The target is a thioredoxin family protein from Burkholderiales.

Target sequence: MSQAPTVTPVAPDAPGWRVVCLCAAWCRVCEAYQPIFEALARRHPEVGFHWLDIEDEADVLGDLDVETFPCLLVMEGRCPRFFGPLLPQPEPLERLLAALRASPGGPPVVSLSAAWLAHFQSRS

Starting binder, a 63-residue helical miniprotein: PSARELFNLRSRALRRKVERLNGGPLTADQRRRFEIVRKYFNRHPEVDVYDLMDMFEKKILAQ

The predicted pose of the binder on its target:
Amino acid sequence: MSQAPTVTPVAPDAPGWRVVCLCAAWCRVCEAYQPIFEALARRHPEVGFHWLDIEDEADVLGDLDVETFPCLLVMEGRCPRFFGPLLPQPEPLERLLAALRASPGGPPVVSLSAAWLAHFQSRS
Amino acid sequence: PSARELFNLRSRALRRKVERLNGGPLTADQRRRFEIVRKYFNRHPEVDVYDLMDMFEKKILAQ
Repeated sequence: MSQAPTVTPVAPDAPGWRVVCLCAAWCRVCEAYQPIFEALARRHPEVGFHWLDIEDEADVLGDLDVETFPCLLVMEGRCPRFFGPLLPQPEPLERLLAALRASPGGPPVVSLSAAWLAHFQSRS
Repeated sequence: PSARELFNLRSRALRRKVERLNGGPLTADQRRRFEIVRKYFNRHPEVDVYDLMDMFEKKILAQ
């Protein structure tokens, strides 16, 4: 008897949540924020946390307008749901992430380059 | 000289050095990086200009 398997080999799983922190090595606020960001990552193992140095990865930024740091981009799957600066404290990002996950499926807030999407597609 | 004057002097000198090393004008990525650091300084004029520009110089020259 044949089974009716719906085989959907999805890896990486979509929609998954990702948080990208855009920072620069010459920014002292970024230096102080990084351990806070890493601690948040450990508290939310189901969410992909990524640190992006805009000097090292300038080619993936595309048209993103980064004015100050830390600058956060929160993705739902391939969809950017938030882009902008946050205070360098744990609570703003946690509140933002909780709010977005409670109301998924919103429209993209910026355009992401193909390079950006490829850069994060295979990361855990 | 003021912090603004020091930033402007350091930024212009570094831009010319990068152009010399390129053998031509700044690339689009380099122009963006100079603009980002300028916007950052505008919002945080209290930063130590020497520390800021020394670190930025290390990054922009590491090609």

The site on the target includes the stretch from Ala25 to Glu31, a largely acidic patch from Asp53 to Leu61, and a loop from Asp65 to Phe69. Every structure and every effect on binding described here comes from computation, not experiment. Each mutant is compared with the parent sequence, meaning the best design so far.

## Lys59 to Arg

Binder Lys59, in helix 3, touches target Ala25 and Glu55 and forms salt bridges with Asp53 and Asp56. In which direction does Lys59 to Arg shift affinity?

Result: Upward; predicted affinity rises sharply. Arginine keeps both salt bridges, adds one to target Glu55 and lies against Ala25 and Trp26, while binder Phe56 loses touch with Glu55. The broad guanidinium group probably serves the clustered acids better than lysine's single amine. This mutation is carried forward.

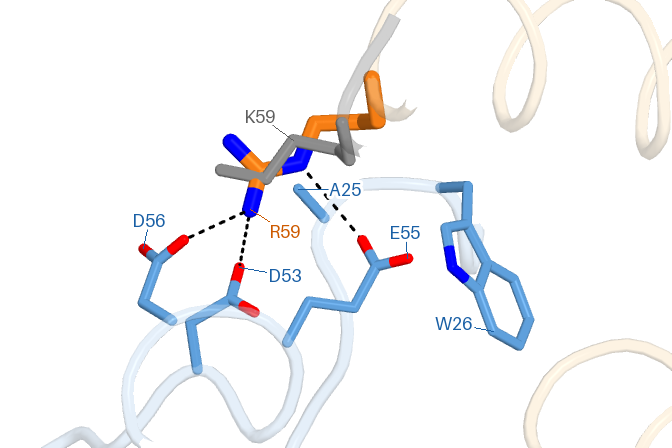
Lys59 to Arg, with the old side chain gray, the new one orange, and target Ala25, Trp26, Asp53, Glu55 and Asp56 blue. In every panel, a dashed line is a polar contact in that particular model; some don't hold up in repeat predictions, and the text doesn't count them.

## Asp51 to Ile

Binder Asp51, in helix 3, forms a salt bridge with target Arg28. What verdict would you give Asp51 to Ile?

Result: Unfavourable; computed binding falls steeply. Isoleucine still touches Arg28 but cannot pair with its charge, which likely explains the loss. A hydrogen bond from binder His44 to target Thr68 also disappears.

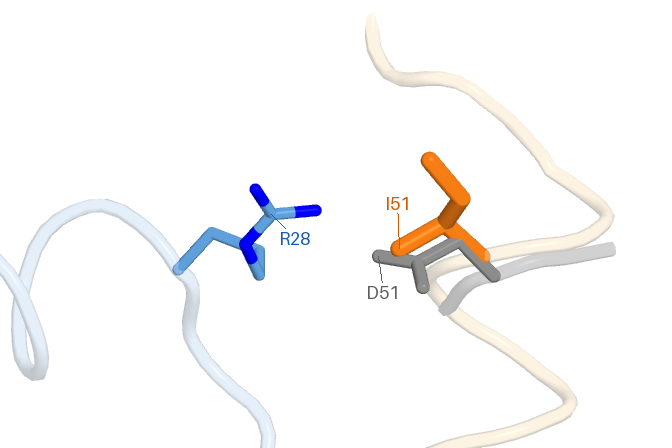
Asp51 to Ile beside target Arg28.

## Tyr50 to Asp

Binder Tyr50, in helix 3, makes no lasting contact with the target. Does the design bind better with Tyr50 to Asp?

Result: No, predicted binding is about the same. Aspartate does not engage the target either, so the interface probably feels little of the change. The parent sequence keeps tyrosine.

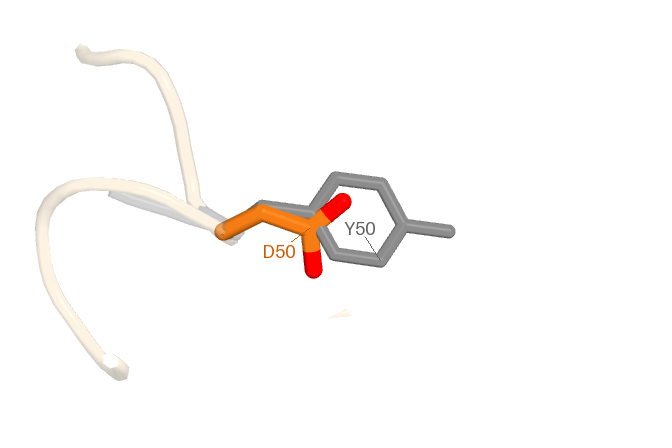
Tyr50 to Asp, with no target residue near enough to draw.

## Phe56 to Leu

Binder Phe56, in helix 3, rests against target Trp26. Which way does Phe56 to Leu move affinity?

Result: Downward; affinity is expected to drop greatly. The mutant cannot be placed reliably on the target, so its contacts are unknown. Leucine is still hydrophobic, which suggests that the size or flat face of the ring matters against Trp26.

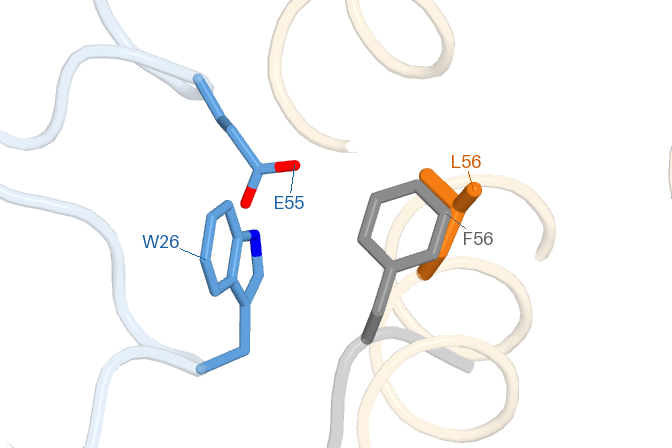
Phe56 to Leu with target Trp26 and Glu55.

## Tyr40 to Leu

Binder Tyr40, in helix 2, sits against target Trp26, Cys27 and Phe69. How would you judge Tyr40 to Leu?

Result: Unfavourable; modelled binding is far weaker, and no dependable bound arrangement emerges. The tyrosine ring spans two separate stretches of the target chain, and the shorter leucine probably cannot fill that space between aromatic residues.

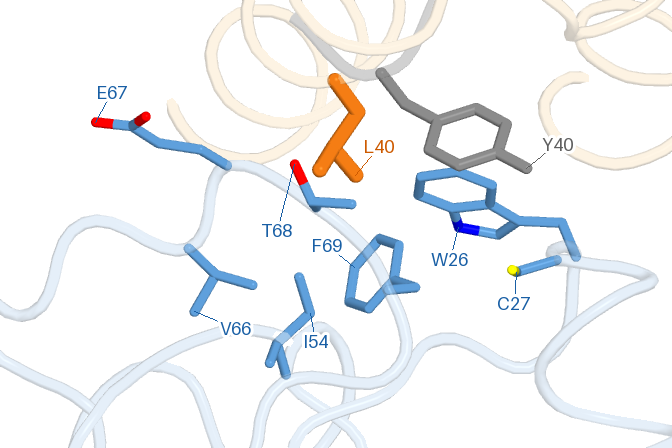
Tyr40 to Leu among target residues including Trp26, Cys27, Thr68 and Phe69.

## Val37 to Trp

Binder Val37, in helix 2, touches target Trp26. Does Val37 to Trp improve binding?

Result: No, predicted binding is much worse. The new side chain still meets Trp26, so the contacts alone do not explain the drop. One possibility is that a bulky indole fits awkwardly in a space suited to valine.

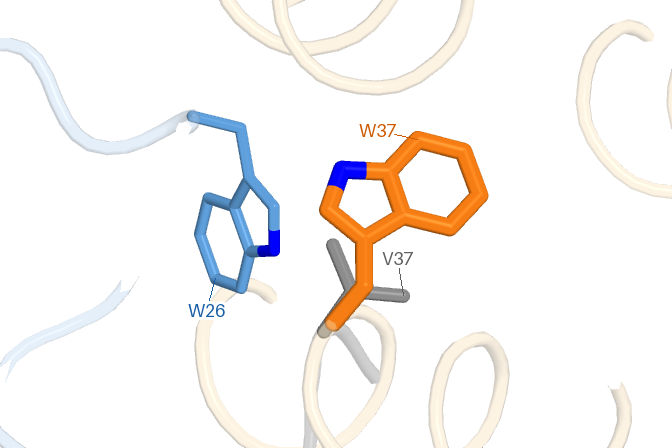
Val37 to Trp beside target Trp26.

## Arg43 to His

Binder Arg43, in helix 2, forms a salt bridge with target Glu67 and leans on Thr68. In which direction does Arg43 to His shift affinity?

Result: Downward; computed affinity drops. Histidine touches Glu67 but loses both the salt bridge and the Thr68 contact. Its short, rigid side chain may cover this target loop less well.

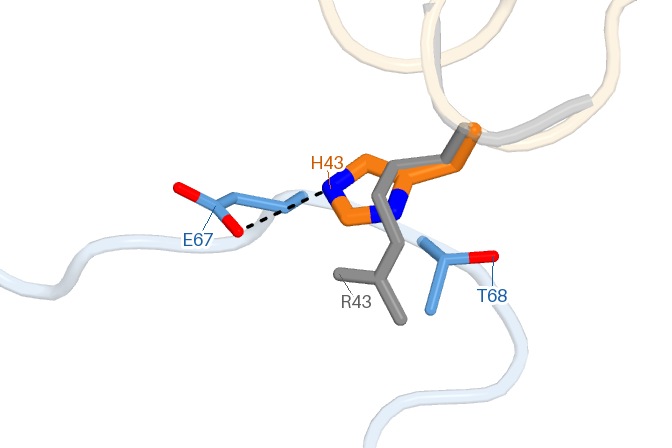
Arg43 to His with target Glu67 and Thr68.

## Met55 to Arg

Binder Met55, in helix 3, lies against target Trp26 and Arg28. What verdict would you give Met55 to Arg?

Result: Favourable; predicted binding goes up. Arginine retains both contacts, hydrogen-bonds to the backbone of target Ala25 and Trp26, and forms a salt bridge with Glu31. These gains apparently outweigh the nearby positive charge of target Arg28. The parent sequence now carries both Arg55 and Arg59.

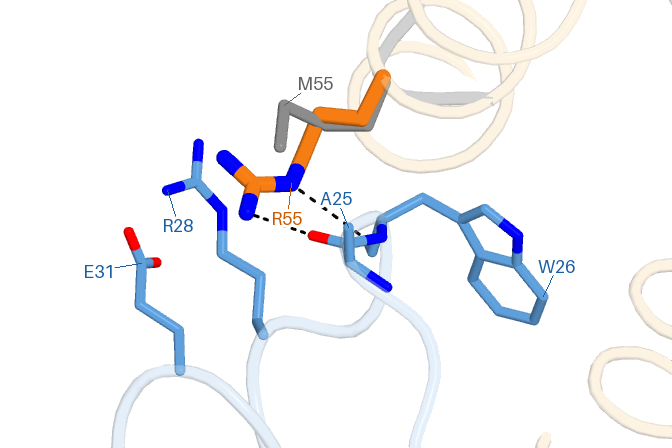
Met55 to Arg with target Ala25, Trp26, Arg28 and Glu31.

## Arg32 to Tyr

Binder Arg32, in helix 2, hydrogen-bonds to the backbone of target Ile54 and Glu55 and rests on Glu55 and Ala58. Does the design bind better with Arg32 to Tyr?

Result: No, modelled binding is about the same. Tyrosine keeps the Ile54 bond and the Ala58 contact, while binder Ile36 picks up target Glu55, perhaps offsetting what is lost. The mutation is not kept.

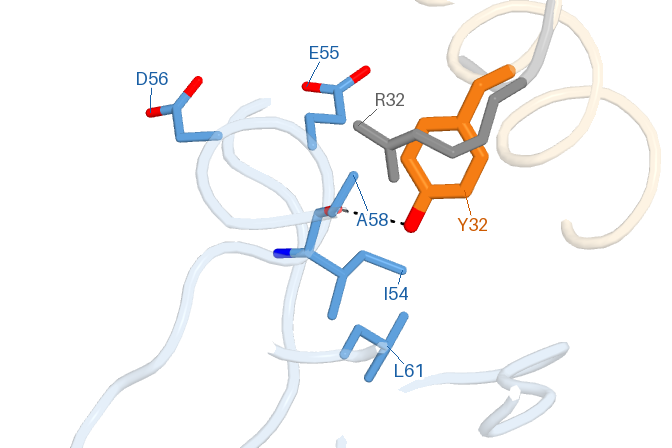
Arg32 to Tyr with target Ile54, Glu55, Asp56, Ala58 and Leu61.

## Phe56 to Asn

In the parent sequence, binder Phe56 still has target Trp26 as its only partner. Which way does Phe56 to Asn move affinity?

Result: Downward; predicted affinity falls a long way, and the binder's position on the target becomes uncertain. Small, polar asparagine fares poorly, as leucine does, strengthening the inference that Trp26 needs an aromatic neighbour here.

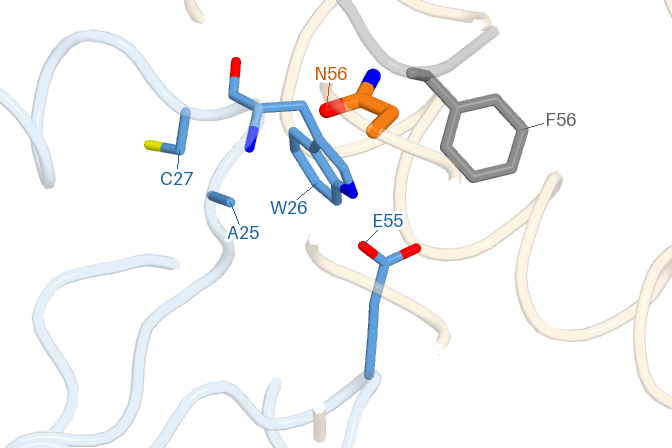
Phe56 to Asn, overlaid on the parent's pose, with target Ala25, Trp26, Cys27 and Glu55.

## Arg32 to Ser

Binder Arg32 uses its long side chain to reach target Ala58 and the backbone of Ile54 and Glu55. How would you judge Arg32 to Ser?

Result: Neutral; computed binding is flat. Serine only grazes Ala58, and binder Ile36 again gains contact with target Glu55. Arginine's hydrogen bonds therefore seem dispensable, though the parent sequence stays as it is.

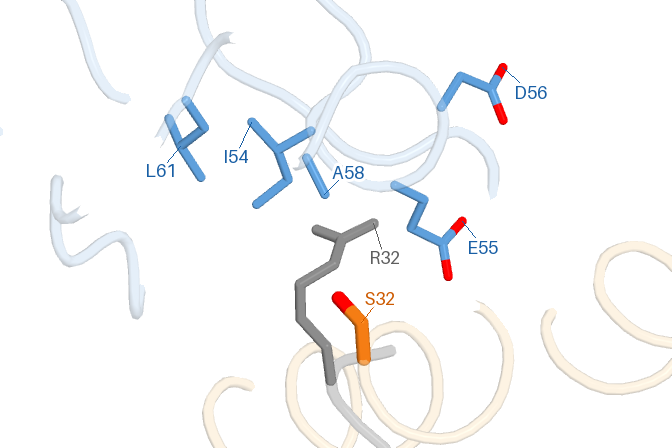
Arg32 to Ser with target Ile54, Glu55, Asp56, Ala58 and Leu61.

## Arg43 to Leu

Binder Arg43 lies along target Glu67 and Thr68, pairing with the charge of Glu67. Does Arg43 to Leu improve binding?

Result: No, binding is predicted to stay about level. Leucine gives up the salt bridge but touches both residues. Since histidine loses Thr68 and fares worse, fitting against the loop probably matters more than charge. Arginine is retained.

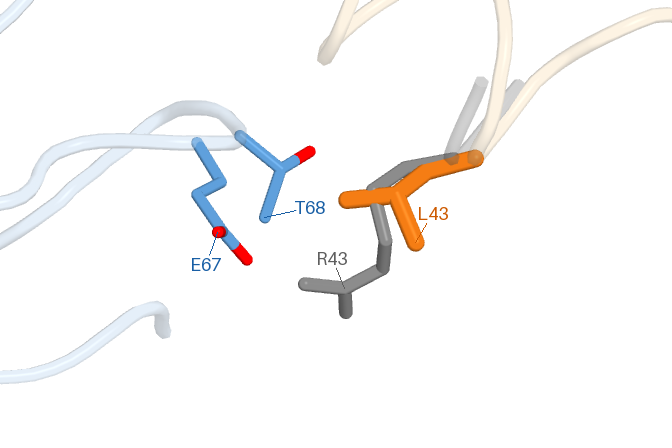
Arg43 to Leu with target Glu67 and Thr68.

## Ile36 to Val

Binder Ile36, in helix 2, nestles against target Trp26 and Ile54. In which direction does Ile36 to Val shift affinity?

Result: Neither direction; predicted affinity is essentially unchanged. Valine, one carbon smaller, keeps both hydrophobic contacts. That appears sufficient, even though binder Arg59 loses its salt bridge to target Glu55. The parent sequence keeps isoleucine.

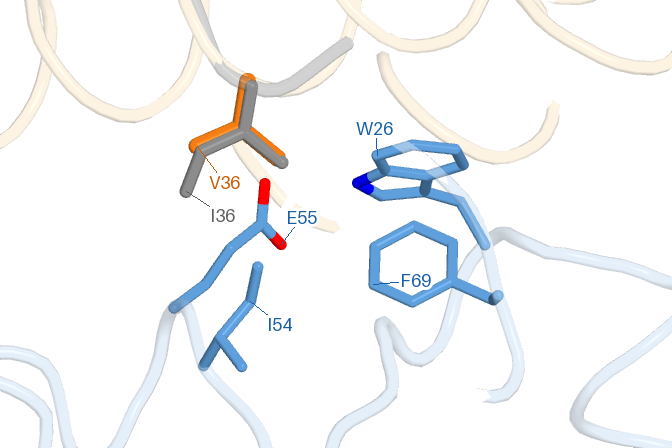
Ile36 to Val with target Trp26, Ile54, Glu55 and Phe69.

## Asn8 to Asp

Binder Asn8, in helix 1, has no consistent partner on the target. What verdict would you give Asn8 to Asp?

Result: Neutral; modelled binding holds steady. Aspartate finds no partner either, and its charge is presumably too distant to matter. It is not carried forward.

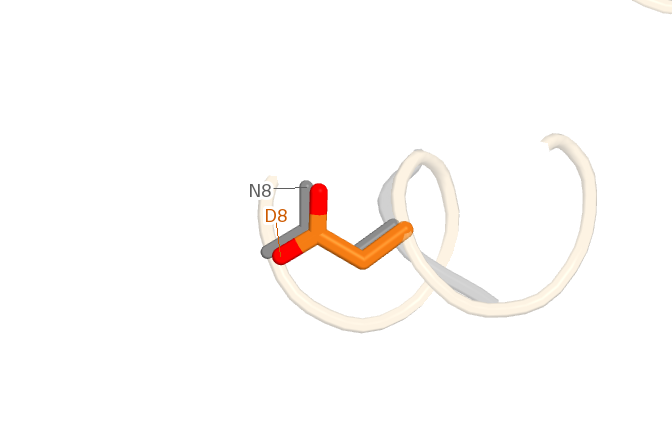
Asn8 to Asp, with no target residue close enough to show.

## Arg32 to Lys

Binder Arg32 donates hydrogen bonds to the target backbone at Ile54 and Glu55 and touches Ala58. Does the design bind better with Arg32 to Lys?

Result: No, predicted binding is worse. Lysine instead contacts target Leu61 and bonds to the backbone of Gly62 and Leu64. Binder Ile36 and Tyr40 gain contacts with target Phe69 and Thr68, respectively, but binder Asp29 comes near the like charge of target Asp59. Because serine is tolerated, this rearrangement is a likelier cause than the lost hydrogen bonds.

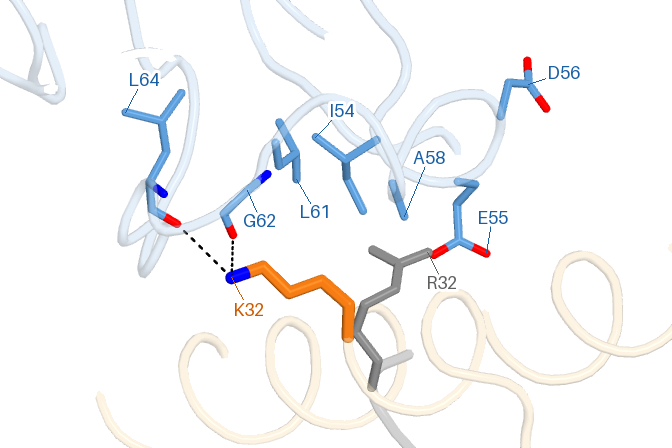
Arg32 to Lys among target residues including Ile54, Glu55, Leu61, Gly62 and Leu64.

## Arg33 to His

Binder Arg33, in helix 2, lies against target Glu55 and forms a salt bridge with it. Which way does Arg33 to His move affinity?

Result: Downward; computed affinity drops sharply. Histidine touches Glu55 and bonds to its backbone, but the salt bridge is gone. Binder Arg32 also trades its usual backbone bonds and Ala58 contact for target Leu61, Gly62 and Leu64. The charge pair may help hold helix 2 in place, a job that a mostly neutral histidine would do poorly.

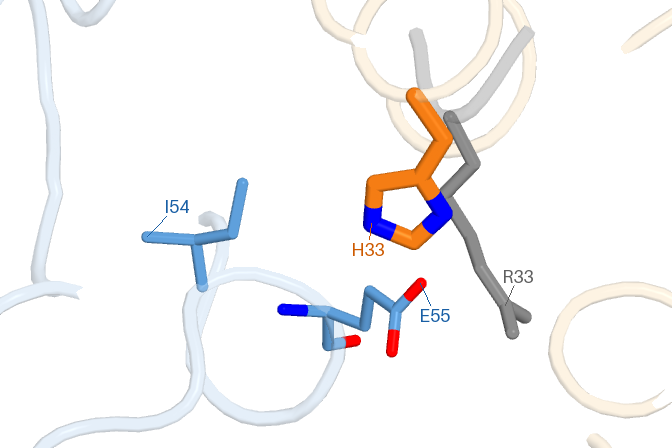
Arg33 to His with target Ile54 and Glu55.

## Arg32 to Gln

In the parent sequence, binder Arg32 still engages target Ile54, Glu55 and Ala58. How would you judge Arg32 to Gln?

Result: Unfavourable; predicted binding goes down. Glutamine only brushes target Ala58, Leu61 and Gly62, while binder Ile36 gains target Phe69 and binder Tyr40 gains target Thr68. Lysine produces a similar pattern, whereas tyrosine and serine do not, so the cost may come from a less favourable seating of helix 2.

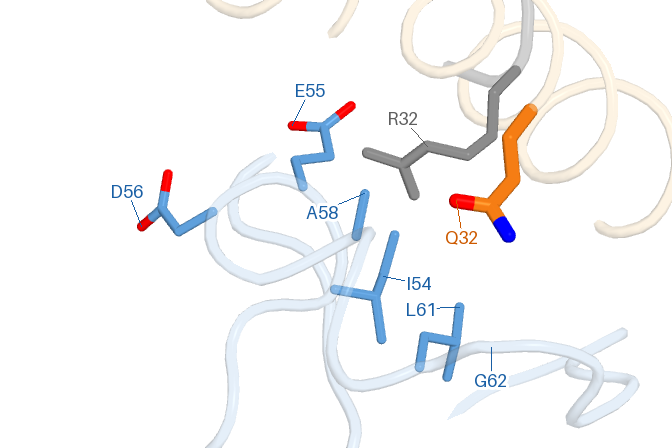
Arg32 to Gln among target residues including Ile54, Glu55, Ala58, Leu61 and Gly62.

## What the target wants

The best design overall carries Lys59 to Arg and Met55 to Arg. It is predicted to bind far better than the starting binder, and its interface is modelled with confidence.

Final sequence: PSARELFNLRSRALRRKVERLNGGPLTADQRRRFEIVRKYFNRHPEVDVYDLMDRFEKRILAQ

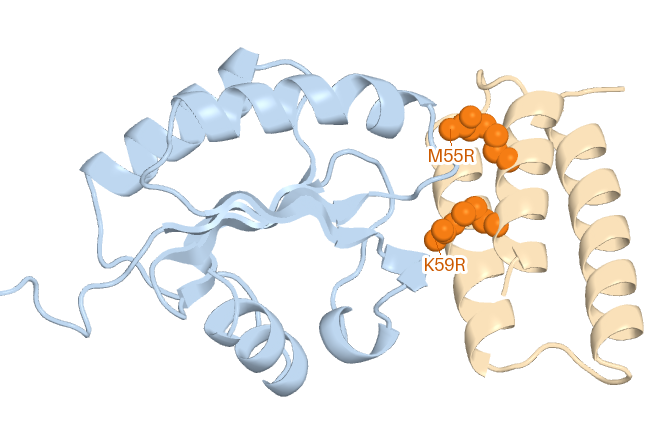
The final complex, with the target pale blue, the binder pale orange and the mutated side chains, Arg55 and Arg59, as orange spheres.

The predictions favour a hydrophobic cradle around target Trp26, built from helices 2 and 3. Binder Tyr40 and Phe56 appear to need their aromatic rings, position 37 prefers compact valine to tryptophan, and position 36 accepts isoleucine or valine.

Around that core, they favour matched charges. Binder Arg59 meets target Asp53, Glu55 and Asp56, binder Arg33 meets target Glu55, and binder Asp51 meets target Arg28. Binder Arg55 reaches target Glu31 and the nearby backbone while preserving methionine's packing.

Other positions allow some choice. Binder position 43 accepts arginine or leucine, both of which reach target Thr68. Binder position 32 accepts arginine, tyrosine or serine, and aspartate at positions 8 or 50, away from the interface, changes little. The binder mutations to avoid, by these predictions, are those that remove the rings at 40 or 56, add great bulk at 37, break the charge pairs at 33 or 51, or place histidine at 43 or lysine or glutamine at 32.